# Substitutions in a nanobody against RsfS

The target is the ribosomal silencing factor RsfS from Staphylococcus.

Target sequence: MQVEQILDIAIKAVESKKAEEVISLNLEGIHDMADYFVICHGSNELQVQAIGRAVKEAADKEGINVSVFEGLNEARWILLDLSGVIVHIFHKDERGYYNIEKLYRDAPMKTYEEAY

Starting nanobody, numbered sequentially rather than by an antibody scheme: QVQLQESGGGLVQAGGSLRLSCAASGSILRFADVGWYRQAPGKEREFVAGISLLGSTNYADSVKGRFTISRDNAKNTVYLQMNSLKPEDTAVYYCAVGPALGAEPLGRDERRVHYWGQGTQVTVSS

Predicted complex (target, then binder):
């Protein structure tokens, strides 16, 4: 499975649980161990957990190896590694510390419009 | 659950050296900025050194030139080399981790820290 297909699966999974401020960063040629970061947040702990579970379930359904799945119980920063697509799911109260403008410096960024 | 474990602390004479290590469960350090903080008895915890995922470093003024932070991503480990130790360096030293979302290392503002280690005692005798 190509990494761009994995990225699409991850994006659709976070969107299925109404993740907010969804972005991707293309790290190819920049980071040794990741092709993409996907970054989003949920409005509360239950939503953050639901987003994390949705990503894990979508990856399992497609047979994608998930080598990292951490932070689910705390629901402040959940991290999943979907074979080089790294998904970061924050509680909204944590998101402000990671000013998205700083993420532009070295990586092409794509934003995903919220339809709701 | 993410667990951070410091090692390498102990008792050393002034002018001596120690190397602290921080190991993490799982692979979180591959995607993290890492820092060292310390707390002396009766004092607030203070920033010591930070290293970003990309290798950028930041040091407290009190340790510049004496301490060196480094990382080995293949071993999932971060180190703090402490040279020319002074009695004032006596403290519990904590490893700290937060998401690597840019080139800026961790610093005095602990709000970026998501996981803390258990701490390791460093005692510098005169």
């Amino acid at each position: 499975m190509q990494v761009e297909q994995i990225l699409d699966i991850a994006i659709k999974a976070v969107e299925s649980k109404k993740a907010e401020e969804v972005i991707s960063l293309n790290l190819e040629g920049i980071h040794d161990m990741a092709d993409y970061f996907v970054i989003c947040h949920g409005s509360n702990e239950l939503q953050v957990q639901a987003i994390g579970r949705a990503v894990k379930e979508a990856a399992d359904k497609e047979g994608i190896n998930v080598s990292v799945f951490e932070g689910l119980n705390e629901a402040r920063w959940i991290l999943l590694d979907l074979s080089g697509v790294i998904v970061h799911i924050f509680h909204k109260d944590e998101r402000g510390y990671y000013n998205i403008e700083k993420l532009y410096r070295d990586a092409p960024m794509k934003t995903y419009e919220e339809a709701y | 659950q993410v667990q951070l474990q410091e090692s390498g602390g102990g008792l050393v004479q002034a002018g001596g050296s120690l190397r602290l290590s921080c190991a993490a469960s799982g692979s979180i350090l591959r995607f993290a900025d890492v820092g060292w903080y310390r707390q002396a008895p009766g004092k607030e915890r203070e920033f010591v050194a930070g290293i970003s995922l990309l290798g950028s470093t930041n040091y407290a003024d009190s340790v510049k030139g004496r301490f060196t932070i480094s990382r080995d991503n293949a071993k999932n480990t971060v180190y703090l080399q402490m040279n020319s130790l002074k009695p004032e360096d006596t403290a519990v030293y904590y490893c700290a981790v937060g998401p690597a979302l840019g080139a800026e290392p961790l610093g005095r503002d602990e709000r970026r820290v998501h996981y803390w280690g258990q701490g390791t005692q460093v005692t510098v005798s005169s």

All structures and outcomes here are computed predictions, not measurements.

## Candidate 1

Nanobody Ser27, in CDR1, grazes target Val68. What does Ser27 to Leu do?

Result: It is predicted to destabilize the complex greatly, so the starting design remains the template. No reliable pose emerges; leucine may be too bulky here.

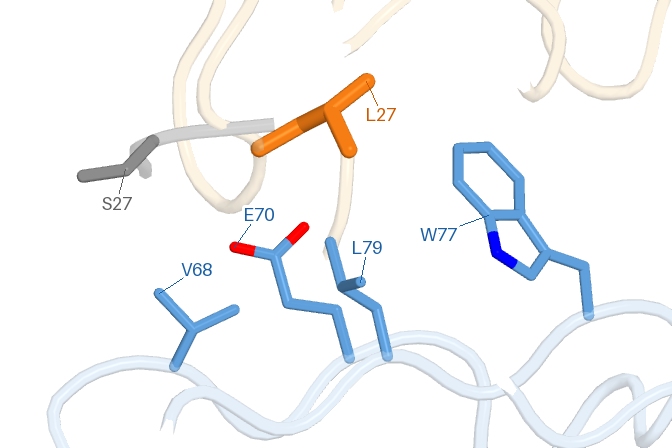
Ser27 to Leu overlaid on the template's pose, with the old side chain gray, the new one orange, and target Val68, Glu70, Trp77 and Leu79 blue. Throughout, dashed lines are the polar contacts of just the one model drawn; the discussion ignores those that don't recur across predictions.

## Candidate 2

What about Ile28 to Gln, Leu53 to Trp, Pro99 to Gly and Arg112 to Leu together? Ile28 (CDR1) rests on target Trp77, and Leu53 (CDR2) on target His31. In CDR3, Pro99 meets target Trp77, Phe90 and Tyr98, while Arg112 brushes target Tyr97 and Tyr98.

Result: Strong destabilization is predicted, with no dependable pose. Losing nonpolar contact around target Trp77 is plausible, but no substitution is isolated.

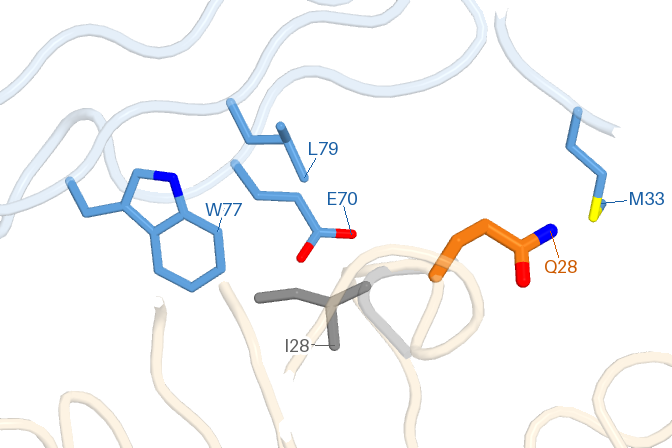
Ile28 to Gln overlaid on the template's pose, near target Met33, Trp77 and Leu79.

## Candidate 3

Nanobody Leu54 (CDR2) has no steady partner, and Arg111 (CDR3) lies against target Tyr97. How do Leu54 to Tyr and Arg111 to Leu fare?

Result: The pair is predicted to destabilize the complex severely. The nanobody's placement is too uncertain for contacts to explain why.

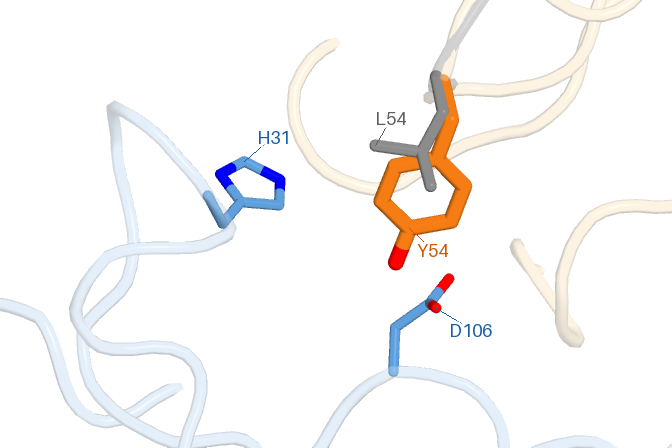
Leu54 to Tyr overlaid on the template's pose, near target His31 and Asp106.

## Candidate 4

What follows from Arg30 to Trp with Pro99 to Met? Arg30, in CDR1, touches target Met33 and forms a salt bridge with target Asp81. Pro99 sits against the target's aromatic cluster of Trp77, Phe90 and Tyr98.

Result: The prediction is a much less stable complex, without a trustworthy pose. Removing arginine's charge or proline's backbone rigidity could be responsible.

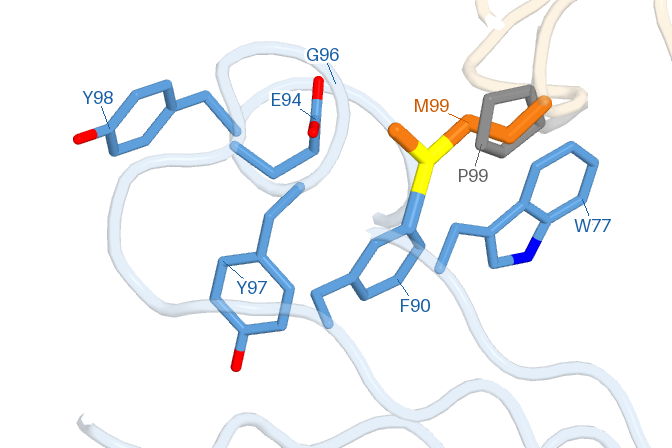
Pro99 to Met, with target Trp77, Phe90 and Tyr98.

## Candidate 5

In CDR3, Val97 grazes target Trp77, and His114 lies against target Arg76 and Trp77. What do Val97 to Met and His114 to Met change?

Result: Predicted stability is about the same, and the template stays. Met97 has no steady partner. Met114 keeps histidine's partners and adds target Phe90, Glu94 and a backbone hydrogen bond with Arg76. Target Glu70 gains a backbone hydrogen bond with nanobody Ser27 but loses nanobody Val2, so gains and losses may cancel.

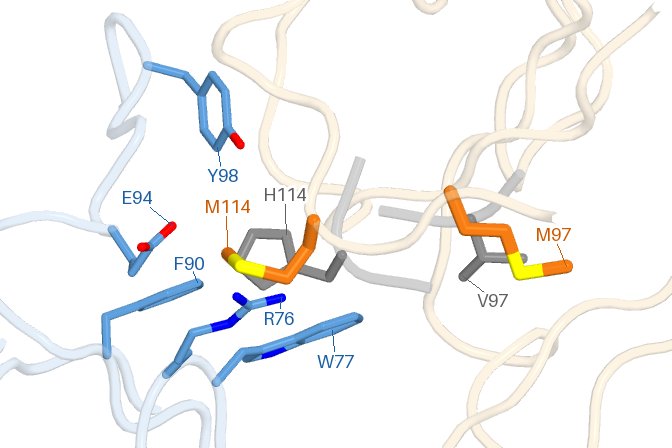
His114 to Met and Val97 to Met, with target Arg76, Trp77, Phe90 and Glu94.

## Candidate 6

Phe31, in CDR1, nestles against target Leu79 and Ile86. What comes of adding a hydroxyl through Phe31 to Tyr?

Result: This is predicted to stabilize the complex, and the candidate becomes the template. Tyr31 keeps both contacts, reaches target Val68 and hydrogen-bonds to target Asp81. Nanobody His114 also gains target Glu94. Tyrosine probably suits this patch because its ring covers nonpolar side chains while its hydroxyl meets the neighboring carboxylate.

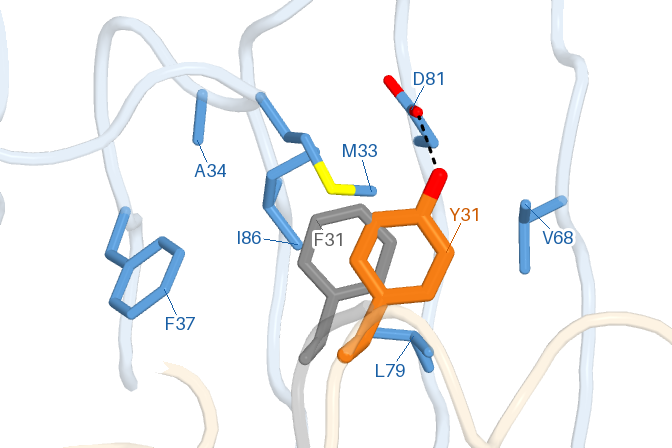
Phe31 to Tyr, with target Val68, Leu79, Asp81 and Ile86.

## Candidate 7

How does CDR3 take Ala103 to Glu with Arg111 to Phe? Ala103 only brushes target Tyr104, while Arg111 leans on target Tyr97.

Result: The pair is predicted to destabilize the complex and is dropped. Glu103 settles against target Tyr104, Phe111 keeps target Tyr97, and nanobody Leu101 trades target Phe37 for Leu103. These contacts reveal no clear cause.

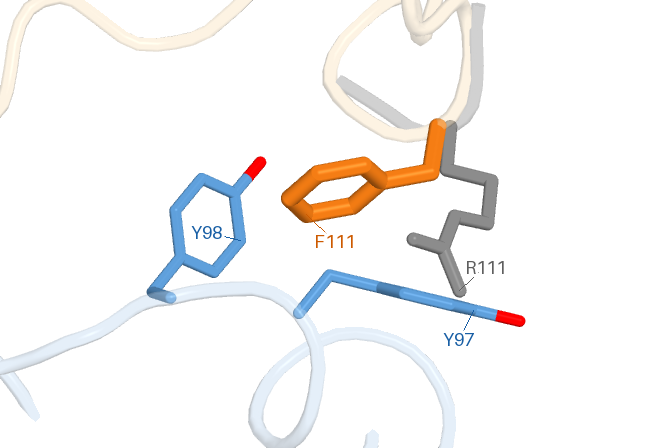
Arg111 to Phe, with target Tyr97 and Tyr98.

## Candidate 8

Nanobody Leu53 rests on target His31. What happens with the polar substitution Leu53 to Gln?

Result: Destabilization is predicted. Gln53 hydrogen-bonds to target His31, but nanobody Arg112 loses its packing against target Tyr98. In this template, the new bond may not repay the lost packing.

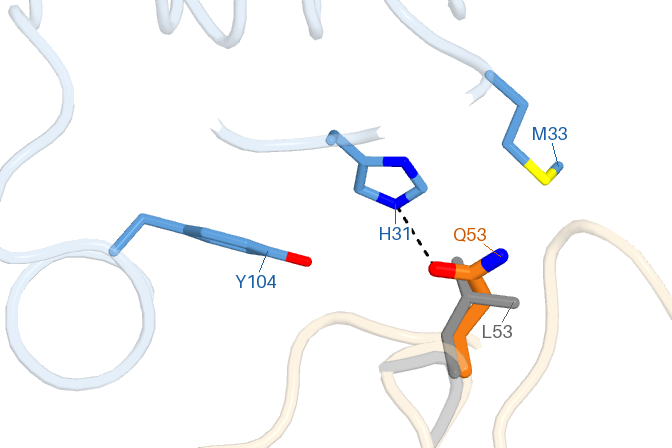
Leu53 to Gln, with target His31, Met33 and Tyr104.

## Candidate 9

What about Arg30 to Tyr, Tyr31 to Asn, Leu101 to Tyr and Arg112 to Val? Arg30 touches target Met33, and Tyr31 covers the patch around target Asp81. Leu101 (CDR3) sits among target Phe37, Ile39, His88, Phe90 and Tyr98, its backbone hydrogen-bonded to that of target Tyr104. Arg112 meets target Tyr98 through packing and a backbone hydrogen bond.

Result: Together they are predicted to destabilize the complex greatly, leaving no credible pose. Asn31 may be too small or Tyr101 too large, though the effects cannot be separated.

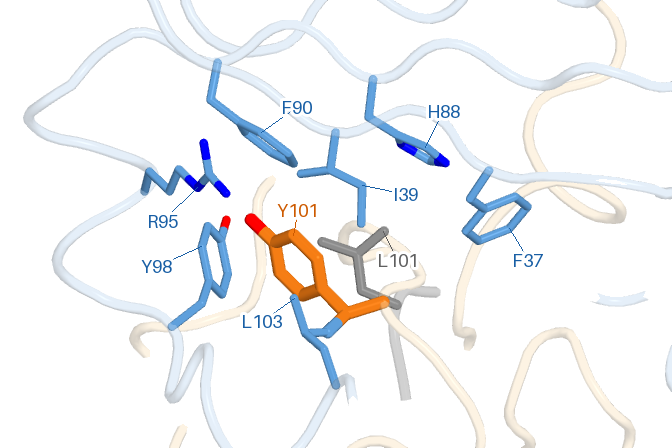
Leu101 to Tyr, with target Phe37, Ile39, His88, Phe90 and Tyr98.

## Candidate 10

Nanobody Tyr31 hydrogen-bonds to target Asp81, Leu53 touches target His31, and CDR3's Val97 and Gly98 skim target Trp77. How do Tyr31 to Leu, Leu53 to Arg, Val97 to Ile and Gly98 to Ser fare?

Result: Predicted stability falls sharply, and the pose is unresolved. Losing the tyrosine's ring and hydroxyl is one possible cause among several.

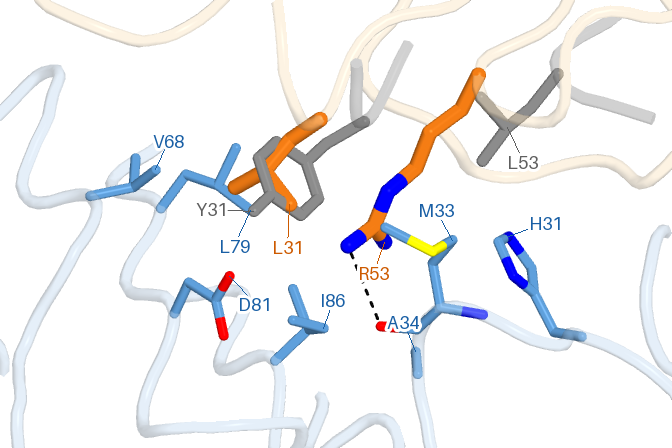
Tyr31 to Leu and Leu53 to Arg, with target His31, Leu79, Asp81 and Ile86.

## Candidate 11

Nanobody Arg111 lies against target Tyr97. What does Arg111 to Phe do alone?

Result: It is predicted to destabilize the complex. Phe111 still touches target Tyr97, but nanobody Arg112 loses its hydrogen bond and packing with target Tyr98, and nanobody His114 loses target Glu94. In this template, the ring may unsettle the adjoining loop.

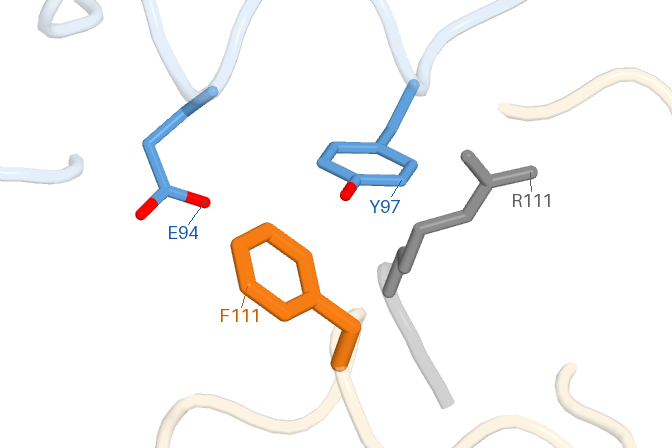
Arg111 to Phe, with target Glu94 and Tyr97.

## Candidate 12

What follows from Ile28 to Trp, Pro99 to Phe, Ala100 to Ile and Tyr115 to Asn? Nanobody Ile28, Pro99 and Tyr115 (CDR3) all touch target Trp77, and Ala100 grazes target Phe37 and Tyr104.

Result: A large destabilization is predicted, with no reliable placement. The bigger side chains may crowd the target's aromatic cluster, while Asn115 removes a ring that lay against it.

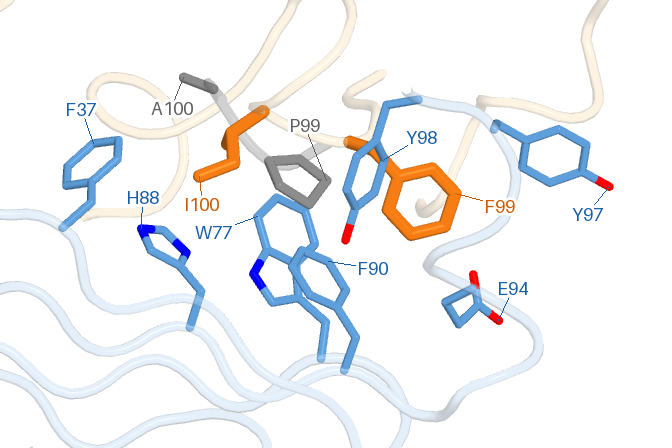
Pro99 to Phe and Ala100 to Ile, with target Phe37, Trp77, Phe90 and Tyr98.

## Candidate 13

How does Arg111 to Trp fare, where the nanobody's arginine leans on target Tyr97?

Result: The complex is predicted to be destabilized. Trp111 keeps that contact and nanobody Leu101 gains target Leu103, but nanobody Arg112 loses its hold on target Tyr98. As in candidate 11, the cost may fall on the neighbor.

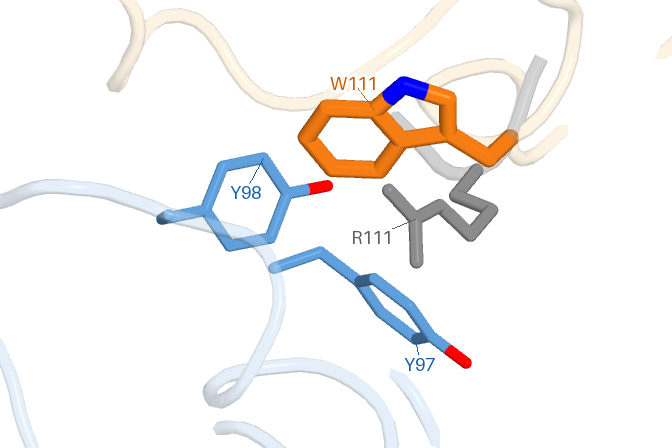
Arg111 to Trp, with target Tyr97 and Tyr98.

## Candidate 14

Nanobody Leu53 touches target His31, and Ala103 brushes target Tyr104. What happens when Leu53 to Gln joins Ala103 to Glu?

Result: The pair is predicted to stabilize the complex, and both enter the template. Gln53 hydrogen-bonds to target His31, and Glu103 lies against target Tyr104. Nanobody Tyr31 gains target Met33, and Leu101 gains target Leu103. Both substitutions appeared earlier in less stable candidates, so they may depend on each other when engaging these target loops.

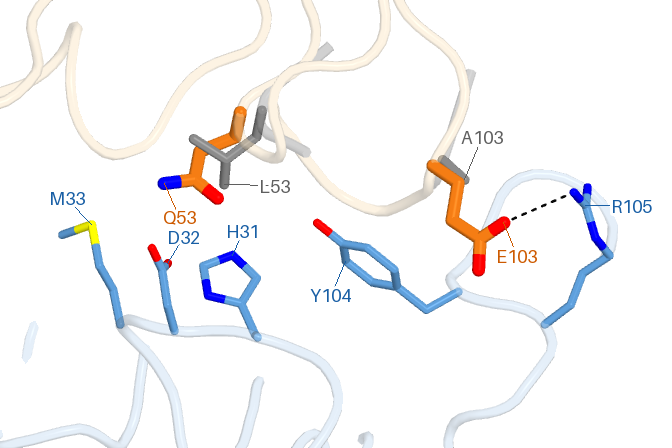
Leu53 to Gln and Ala103 to Glu, with target His31, Tyr104 and Arg105.

## Candidate 15

What about Gly26 to Asn, Gly102 to Pro, Glu103 to Gly and His114 to Tyr? Gly26 (CDR1) grazes target Glu70, Gly102 (CDR3) skims target Lys102, Leu103 and Tyr104, and Glu103 rests on that tyrosine. His114 touches target Arg76 and Trp77 and hydrogen-bonds to target Glu94 and Tyr98.

Result: Severe destabilization is predicted, and the pose shifts. Asn26 still grazes target Glu70, Pro102 and Gly103 lack steady partners, and Tyr114 keeps only target Tyr98. Nanobody Tyr31, Leu54 and Val97 also lose contacts, perhaps because CDR3 changes shape.

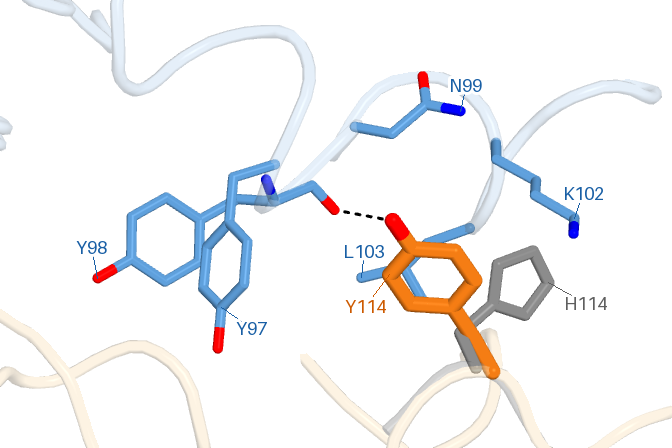
His114 to Tyr, with the template overlaid on the new pose, near target Tyr97, Tyr98 and Lys102.

## Candidate 16

How do Gly26 to Ser, Ser27 to Ala, Arg30 to Met and Arg111 to Phe fare? Gly26 brushes target Glu70, with which Ser27 makes a backbone hydrogen bond. Arg30 touches target Met33, and Arg111 target Tyr97.

Result: The set is predicted to stabilize the complex and is carried forward. Ser26 packs against target Glu70 and hydrogen-bonds to it, Ala27 grazes target Val68, and Met30 and Phe111 keep their predecessors' partners. Nanobody Gln1 gains packing with target Glu74, while Val97, Leu101 and His114 lose target Trp77, Phe37 and Glu94, respectively. Since Phe111 alone is unfavorable, the CDR1 changes probably help, though none is isolated.

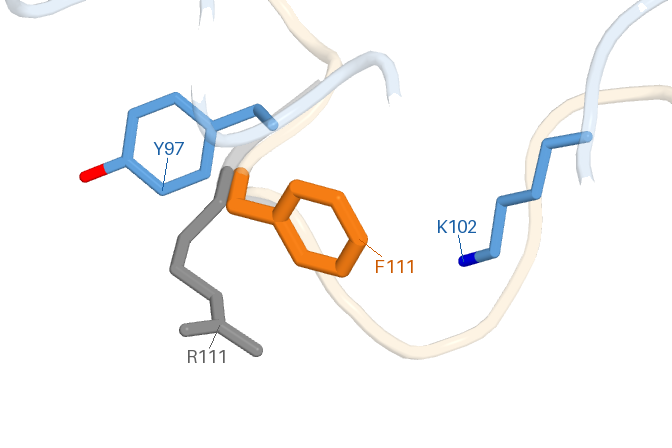
Arg111 to Phe, with target Tyr97 and Lys102.

## What does RsfS want from a binder?

Candidate 16 is the best overall, with a complex predicted to be far more stable than the starting one.

Final sequence: QVQLQESGGGLVQAGGSLRLSCAASSAILMYADVGWYRQAPGKEREFVAGISQLGSTNYADSVKGRFTISRDNAKNTVYLQMNSLKPEDTAVYYCAVGPALGEEPLGRDEFRVHYWGQGTQVTVSS

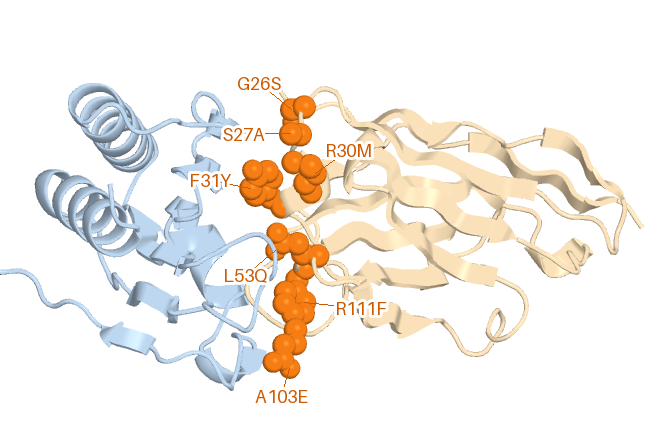
The whole final complex, with the target pale blue, the nanobody pale orange, and side chains that differ from the start as orange spheres.

The predictions favor keeping a snug nonpolar core: nanobody Ile28, Pro99 and Tyr115 around target Trp77, and Leu101 against target Ile39, His88, Phe90 and Tyr98. At nanobody position 31 they favor tyrosine, whose ring packs while its hydroxyl reaches target Asp81. It is the only substitution predicted to help by itself.

Around that core they favor polar partners, though only as parts of combinations: Ser26 for target Glu70, Gln53 for target His31, and Glu103 for target Tyr104. In the final model, Glu103 also forms a salt bridge with target Arg105, despite the like charge of nearby target Asp106. Nanobody position 30 need not be charged, as methionine serves against target Met33.

The predictions argue against leucine at nanobody position 27 and against sets of substitutions that resize the core side chains. They also suggest preserving nanobody Arg112's hold on target Tyr98. Avoid adding Gln53, Phe111 or Trp111 alone: each is predicted to destabilize the complex, although the first two belong to the best combination.